The target was a resolvase/invertase-type recombinase catalytic domain-containing protein from Alphaproteobacteria: MRSRRGSGQPATRTSLRCAIYARKSSEKGLEQEFNSLDAQWKACEAYIRSQRHEGWSLLPTRYDDGGLSGSSMNRPALQRLLADVAAGRVDLVVVYKFDRLTRSLADFAKIVEVLDGHGASFVSIT

The starting design was an 85-residue minibinder: QEFFYFKKDGLAHKMLEEILELFRPYYKEEKPDEKELEELFLIIMKAMIRSFEKLPNFEGGDITEEDFKENEDYYFKEFLKRVKQ

Here is the predicted structure of the unmutated complex.
Amino acid sequence: MRSRRGSGQPATRTSLRCAIYARKSSEKGLEQEFNSLDAQWKACEAYIRSQRHEGWSLLPTRYDDGGLSGSSMNRPALQRLLADVAAGRVDLVVVYKFDRLTRSLADFAKIVEVLDGHGASFVSIT
Amino acid sequence: QEFFYFKKDGLAHKMLEEILELFRPYYKEEKPDEKELEELFLIIMKAMIRSFEKLPNFEGGDITEEDFKENEDYYFKEFLKRVKQ
């Protein structure tokens, strides 16, 4: 019999603590932002909830970076997220779209090394 | 299955395409030597393969971490072709 679904299925799964990162630029002309921070959160939240049976659970902390007018200085929520990853509090970073995390290869490599060095991963849901 | 044999339209495949789009402007504008490019590619891909196992509906039928490590030159060459496009 080829079906193995339901038999031998574990009763519990290891929890994956998921953190949502969202970003929106306030600067016009650089990039058109189509989704608000709340919209990104809700989409990621819904996705995480759909994966509950795989052990995904949403951490209550929001990691939102909204731009300031005329500013592109830094991303304090990303920095807090990376610190929480390094502290062993986050297993999976969830973003709405890949470019919410970064648009720079150098930054991406740095972020990925932090995630991988602490046993964390990331996923883009679109 | 087009790039690295991941499920077409799956999350892993989409994330790989986004990674490719980060490399294209880097390659064209910074003009890294091939060794530098390969180092970045390998760091990112090893971490991403570990990450893909956490994705729902991962059909890791084509690449495991072990397969990637044993065939790094092949995968980098295939990646490099696409970066140059």
């Amino acid at each position: 019999m080829r079906s193995r679904r339901g038999s031998g299925q574990p009763a519990t799964r290891t929890s994956l603590r998921c953190a949502i990162y969202a970003r929106k630029s306030s600067e016009k002309g650089l990039e058109q932002e189509f989704n608000s921070l709340d919209a990104q959160w809700k989409a990621c939240e819904a996705y995480i909830r759909s994966q509950r049976h795989e052990g995904w659970s949403l951490l209550p902390t929001r990691y939102d970076d909204g731009g300031l007018s005329g500013s592109s200085m830094n991303r304090p929520a990303l920095q807090r997220l990376l610190a929480d990853v390094a502290a062993g509090r986050v297993d999976l970073v969830v973003v709405y779209k890949f470019d919410r995390l970064t648009r720079s290869l150098a930054d991406f490599a740095k972020i990925v090394e932090v995630l991988d060095g602490h046993g964390a991963s990331f996923v883009s849901i679109t | 299955q087009e790039f690295f044999y991941f499920k077409k339209d799956g999350l892993a495949h989409k994330m790989l395409e986004e990674i490719l789009e980060l490399f294209r402007p880097y390659y064209k504008e910074e003009k890294p030597d091939e060794k530098e490019l390969e180092e970045l590619f390998l760091i990112i891909m090893k971490a991403m393969i570990r990450s893909f196992e956490k994705l729902p509906n991962f059909e890791g039928g084509d690449i495991t971490e072990e397969d990637f490590k044993e065939n790094e030159d092949y995968y980098f060459k295939e990646f490099l072709k696409r970066v140059k496009q």

The binder's first helix lay against the target's Phe98, Leu105 and Phe108 and the strand residues Phe122 and Val123. Its second helix ran from the target's Leu105 past Glu113 and Asp116 to Ser121. All structures and binding outcomes described here were computed rather than measured. Each variant carried replacements in the binder and was compared with the parent, the best design up to that point.

For Glu18Val, predicted binding deteriorated relative to the parent. Valine in the first helix still packed against the target's Phe98, as glutamate had, but the pose shifted. The contacts gave no clear cause, although β-branched valine generally suits helices poorly.

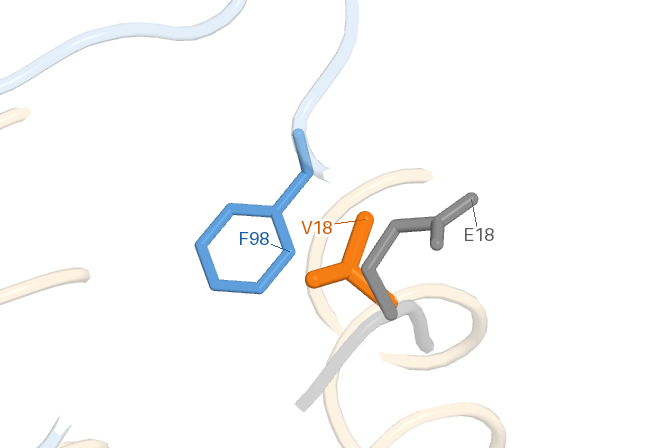
Glu18Val beside the target's Phe98, with the old side chain in gray, the new one in orange and target residues in blue. Only one of the repeated predictions is pictured each time, with dashes for its possible hydrogen bonds; the discussion ignores those that don't recur across predictions.

As far as predicted binding went, combining Phe23Tyr, Lys54Gly and Pro56Met was severely detrimental. In the parent, Phe23 had met the target's Leu105, Lys54 had grazed its Gly119 and Ser121, and loop residue Pro56 had rested on its Trp56. The variant could not be placed reliably on the target, leaving the cause unresolved.

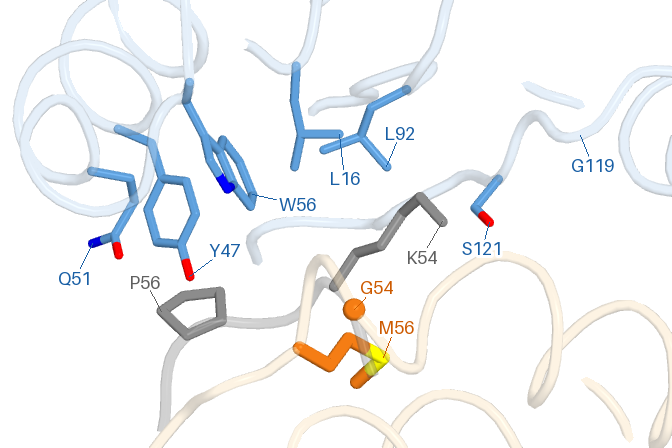
Lys54Gly and Pro56Met laid onto the parent's pose, near the target's Trp56, Gly119 and Ser121.

In the variant carrying Glu18Gln, Tyr26Phe and Pro56Tyr, predicted binding was roughly preserved. In a shifted pose, Gln18 kept the contact with the target's Phe98 and added a hydrogen bond to its Ser124 backbone. Phe26 covered the target's Leu105 as tyrosine had, while Tyr56 only brushed the target's Tyr47 and Trp56. Gains and losses may have cancelled.

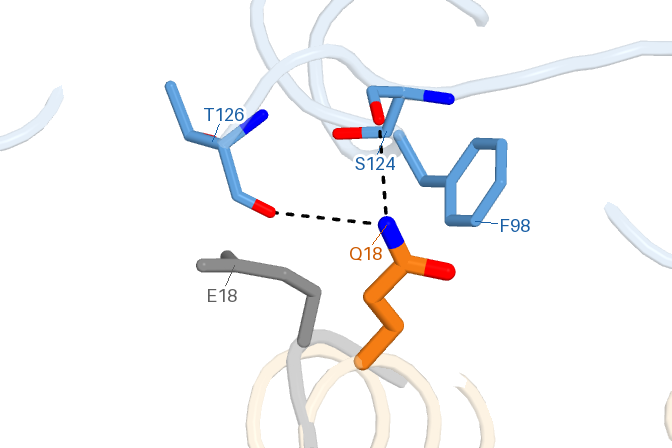
Glu18Gln near the target's Phe98, Ser124 and Thr126, with the parent laid onto the new pose.

Once Leu22Tyr, Ile44Ala and Lys54Arg were introduced, the modelled interaction weakened. Tyr22 hydrogen-bonded to the target's Thr102 backbone but lost leucine's contacts with its Arg103 and Leu105. Ala44, in the second helix, retained the target's Phe108 but no longer reached its Leu105 or Ala109. The lost packing plausibly outweighed a new salt bridge from Arg54 to the target's Asp116.

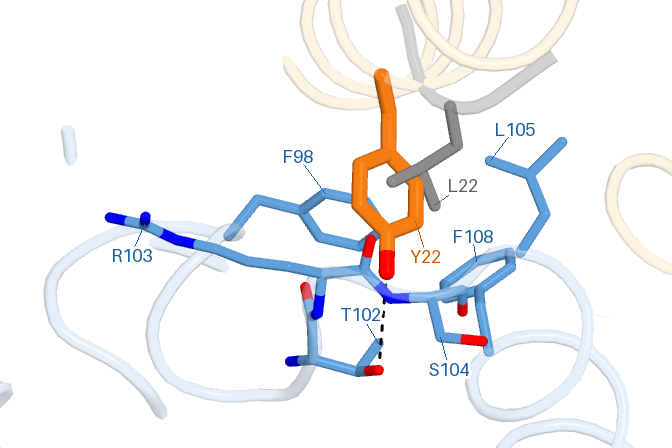
Leu22Tyr among the target's Phe98, Thr102, Arg103, Leu105 and Phe108.

Binding was next evaluated for Lys14Arg, Ala47Arg and Lys54Arg, which together were predicted to help greatly. Arg14 hydrogen-bonded to the backbone of the target's Thr126, which lysine had hardly reached. Where alanine had touched only the target's Asp116, Arg47 lay along its Val112 and Glu113 and formed a salt bridge with Asp116. Arg54 paired with the same aspartate and hydrogen-bonded to the target backbone there and at Ala120. Arginine's long, positively charged side chain appeared well suited to this acidic patch, though the individual contributions could not be separated. This variant became the parent.

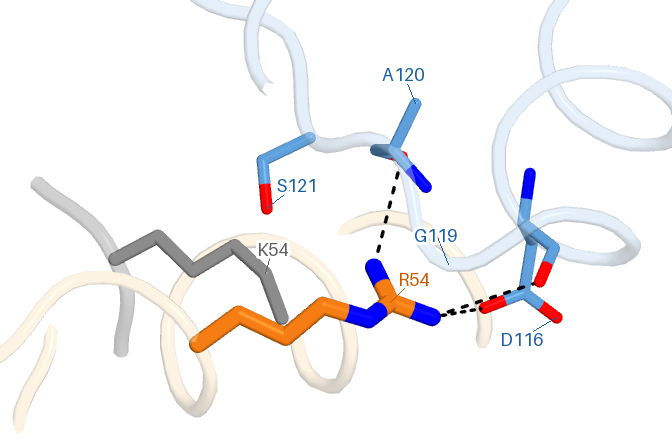
Lys54Arg near the target's Asp116, Gly119 and Ala120, with the previous parent laid onto the new pose.

When Tyr26Asp was applied, predicted binding went down. The tyrosine ring in the first helix had covered the target's Leu105, which the short, charged aspartate scarcely reached. Since phenylalanine had kept this contact earlier, the nonpolar ring probably mattered more than the hydroxyl.

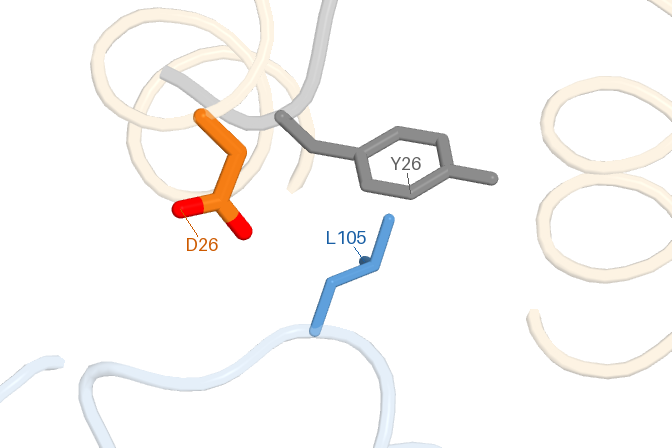
Tyr26Asp beside the target's Leu105.

For Arg14Tyr, Arg50Lys and Pro56Leu, predicted binding deteriorated sharply. The replaced residues had supplied, respectively, a hydrogen bond to the target's Thr126, a salt bridge to its Asp116 and packing against its Arg13. No dependable pose emerged, so the loss could not be traced to any one replacement.

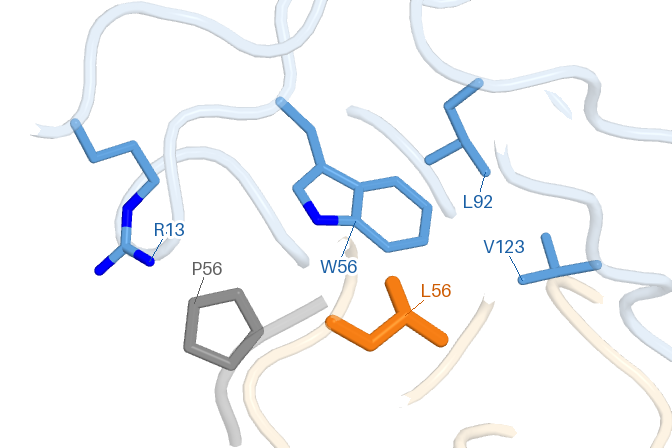
Pro56Leu laid onto the parent's pose, near the target's Arg13 and Trp56.

In terms of predicted binding, Leu11Glu was essentially neutral. Leucine in the first helix had packed against the target's Tyr47 and Ile125, whereas glutamate hydrogen-bonded to that tyrosine. The polar contact may have compensated for the lost packing, and the parent was retained.

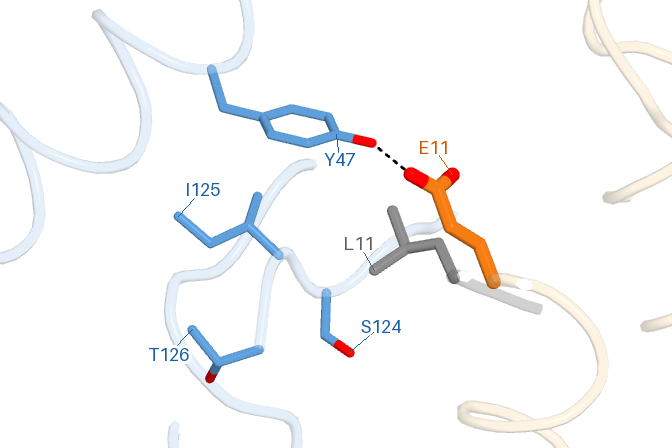
Leu11Glu near the target's Tyr47 and Ile125.

In the Leu55Ser variant, computed binding was greatly diminished. Leu55, in the loop after the second helix, had rested on the target's Leu92 and Ser121, but the small, polar serine made no lasting contact. The binder's Met15 and Glu18 also lost contacts, suggesting that the leucine anchored more than its immediate surroundings.

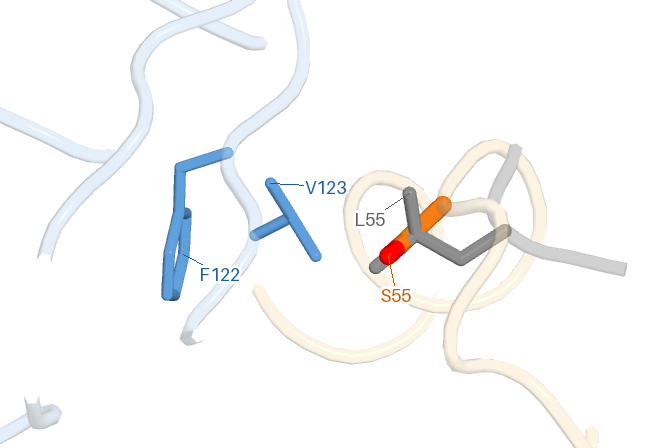
Leu55Ser with the target's Phe122 and Val123, the parent being laid onto the new pose.

Once Glu18Gln was introduced alone, the modelled interaction strengthened. Glutamine kept the packing against the target's Phe98 but gave up glutamate's contact with its Lys97 and the hydrogen bonds to its Phe98 backbone and Ser124. Meanwhile, the binder's Leu22 regained the target's Phe98 and Leu105, and the binder's Met48 reached the target's Phe108. A neutral side chain of glutamate's length may have let this hydrophobic surface seat better, although other contacts were lost. This variant became the parent, retaining the arginines.

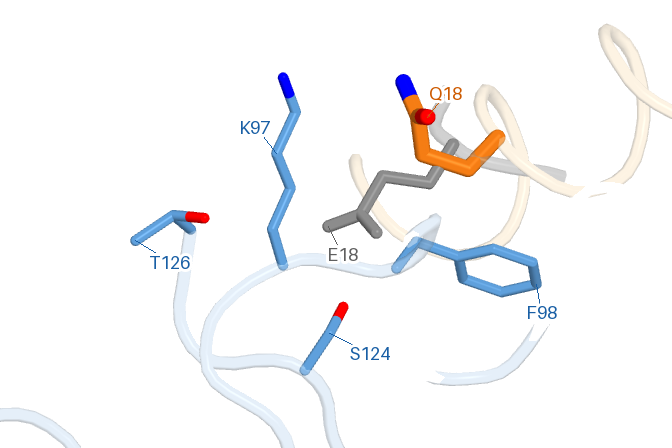
Glu18Gln among the target's Lys97, Phe98 and Ser124.

Binding was then evaluated for Leu22Ile, which was predicted to hurt it severely. Isoleucine in the first helix still met the target's Phe98, Leu105 and Phe108 but lost its Arg103, and the binder's Leu11 left the target's Tyr47. These modest changes hardly explained so large a loss, though branching closer to the backbone may have fitted this site poorly.

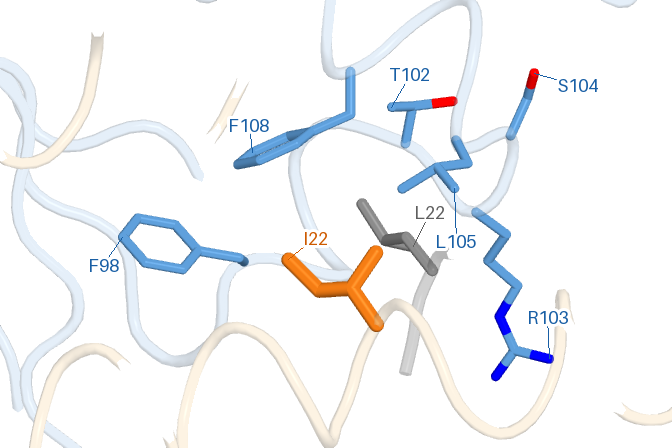
Leu22Ile among the target's Phe98, Arg103, Leu105 and Phe108.

When Leu11Glu, Leu22Ile and Glu34Asp were applied together, predicted binding fell steeply. Glu11 had no stable partner, Ile22 again missed the target's Arg103, and position 34 stayed off the interface. The pose shifted, and the binder's Met15 lost the target's Phe122 and Val123. Leu22Ile alone had produced a comparable decline, so it may have sufficed here.

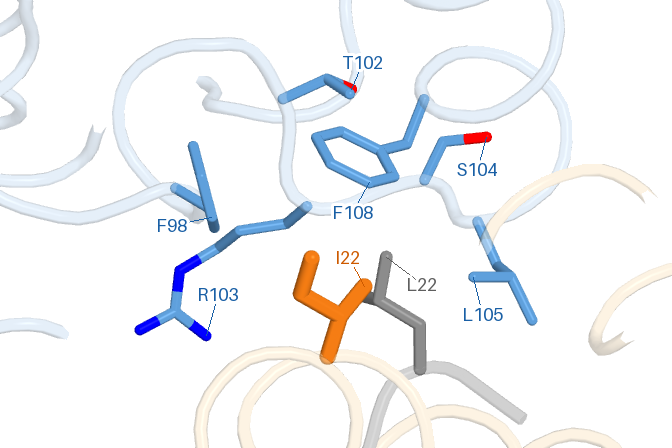
Leu22Ile in this combination, near the target's Phe98, Arg103, Leu105 and Phe108.

For Arg47Asn, predicted binding deteriorated greatly. The shorter, neutral asparagine in the second helix still touched the target's Val112 and Asp116, but lost the salt bridge and the contact with the target's Glu113. This isolated replacement suggested that arginine's reach and charge both contributed.

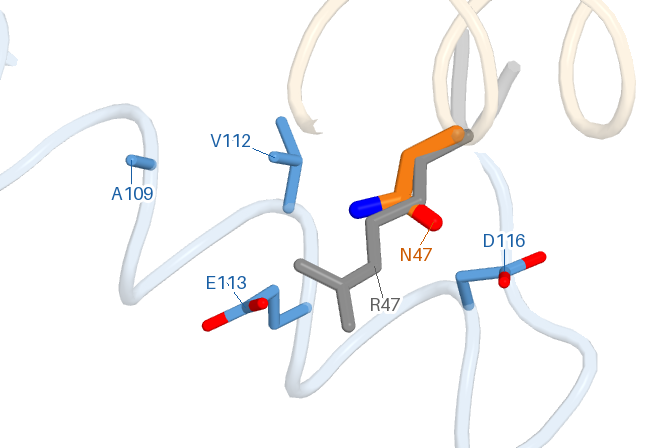
Arg47Asn near the target's Val112, Glu113 and Asp116.

For predicted binding, the combination of Leu22Val, Arg47His and Pro56Asp was strongly detrimental. In a shifted pose, the smaller Val22 lost the target's Arg103 and Phe108. His47 offered the target's Asp116 a hydrogen bond in place of a salt bridge, and Asp56 brought a negative charge close to the target's Glu54. Any of these could have contributed.

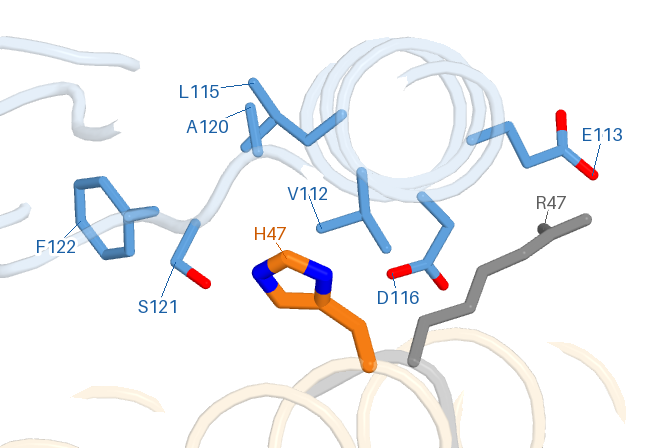
Arg47His near the target's Val112, Leu115, Asp116 and Ser121.

In the variant carrying Leu11Asp, Ile19Val and Phe23Tyr, computed binding was diminished. Asp11 lost the target's Ile125 and only skimmed its Tyr47. Val19 still met the target's Phe98 and Phe108, and Tyr23 its Leu105. Reduced hydrophobic contact was a possible cause, apparently not offset by new hydrogen bonds from the binder's Arg14 to the target's Ser124 and Thr126.

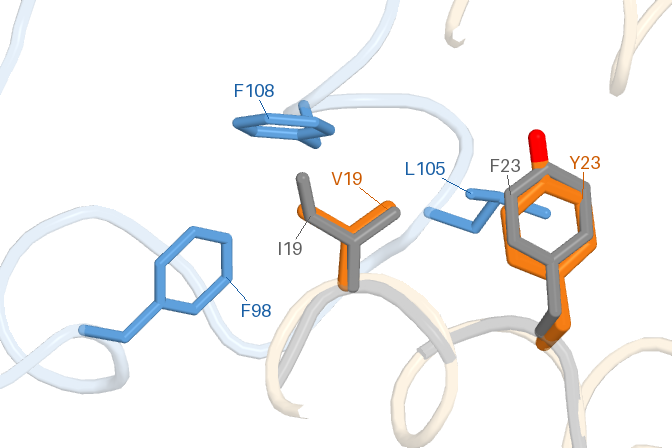
Ile19Val and Phe23Tyr near the target's Phe98, Leu105 and Phe108.

Once His13Gln was introduced, the modelled interaction weakened. Neither side chain at this first-helix position made sustained contact with the target, so no direct interaction explained the result. The effect may have been indirect, since the binder's Leu11 moved off the target's Tyr47 and Ile125, and the binder's Leu55 off the target's Ser121.

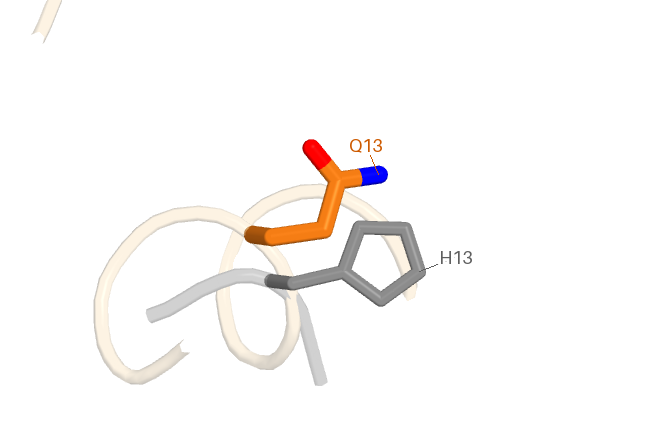
His13Gln, with no target residue close enough to be drawn.

Binding was evaluated for Leu11Glu, Leu22Ile and Arg47Ile, which together were predicted to hurt it. Glu11 lacked a stable partner, and Ile22 lost the target's Arg103. Ile47 gave up the salt bridge but kept arginine's packing partners and added the target's Phe122 in a shifted pose. That nonpolar contact may explain why the decline was smaller than in the other Leu22Ile variants.

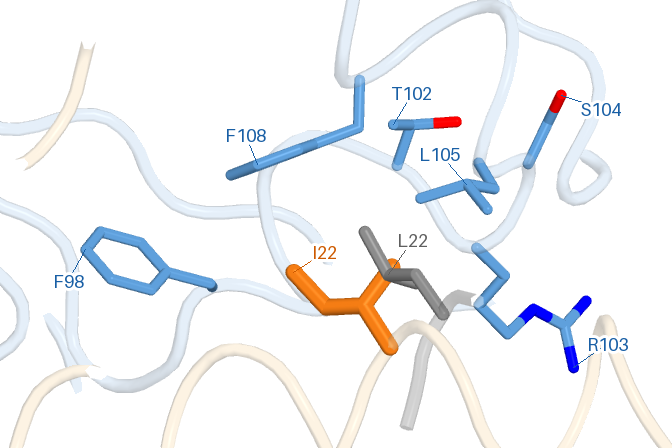
Leu22Ile in the variant also carrying Leu11Glu and Arg47Ile, near the target's Phe98, Arg103, Leu105 and Phe108.

The best design overall carried Lys14Arg, Glu18Gln, Ala47Arg and Lys54Arg, had a confidently modelled interface, and was predicted to bind far better than the starting design: QEFFYFKKDGLAHRMLEQILELFRPYYKEEKPDEKELEELFLIIMKRMIRSFERLPNFEGGDITEEDFKENEDYYFKEFLKRVKQ

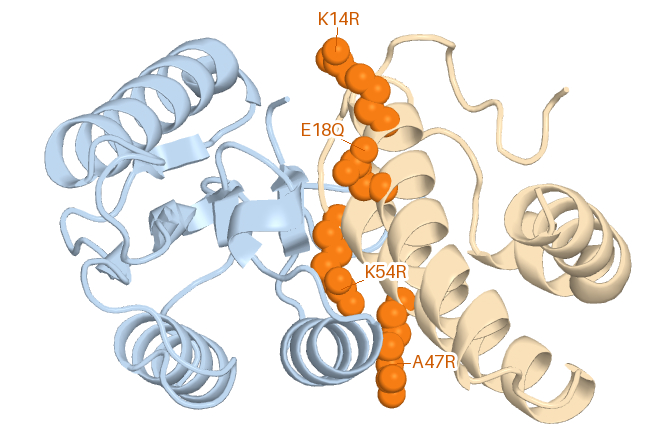
The final complex, with the target in pale blue, the binder in pale orange and side chains differing from the start as orange spheres.

The predictions favored a binder that covered the target's hydrophobic surface at Phe98, Leu105 and Phe108 with closely fitting nonpolar side chains. Leucine was preferred at binder position 22 and an aromatic ring at 26, supported by Ile19, Phe23, Leu40, Ile44 and Met48, with neutral glutamine at 18. The target's Asp116 was best met by the binder's Arg47, Arg50 and Arg54, of which only Arg47 was tested in isolation. Near the target's strands, the binder's Leu55 was needed against Leu92, while its Met15 covered Phe122 and Val123 and its Ser51 hydrogen-bonded to the backbone of Phe122. Binder position 11 accepted glutamate in one parent, though never with a gain.

The predictions disfavored β-branched residues at binder positions 18 and 22, aspartate at 26, a short neutral residue in place of Arg47, and serine at 55. They also favored keeping the binder's His13, although it lay outside the interface. Additional hydrogen bonds alone did not assure stronger predicted binding, which more often followed intact hydrophobic packing combined with positive charge around the target's Asp116.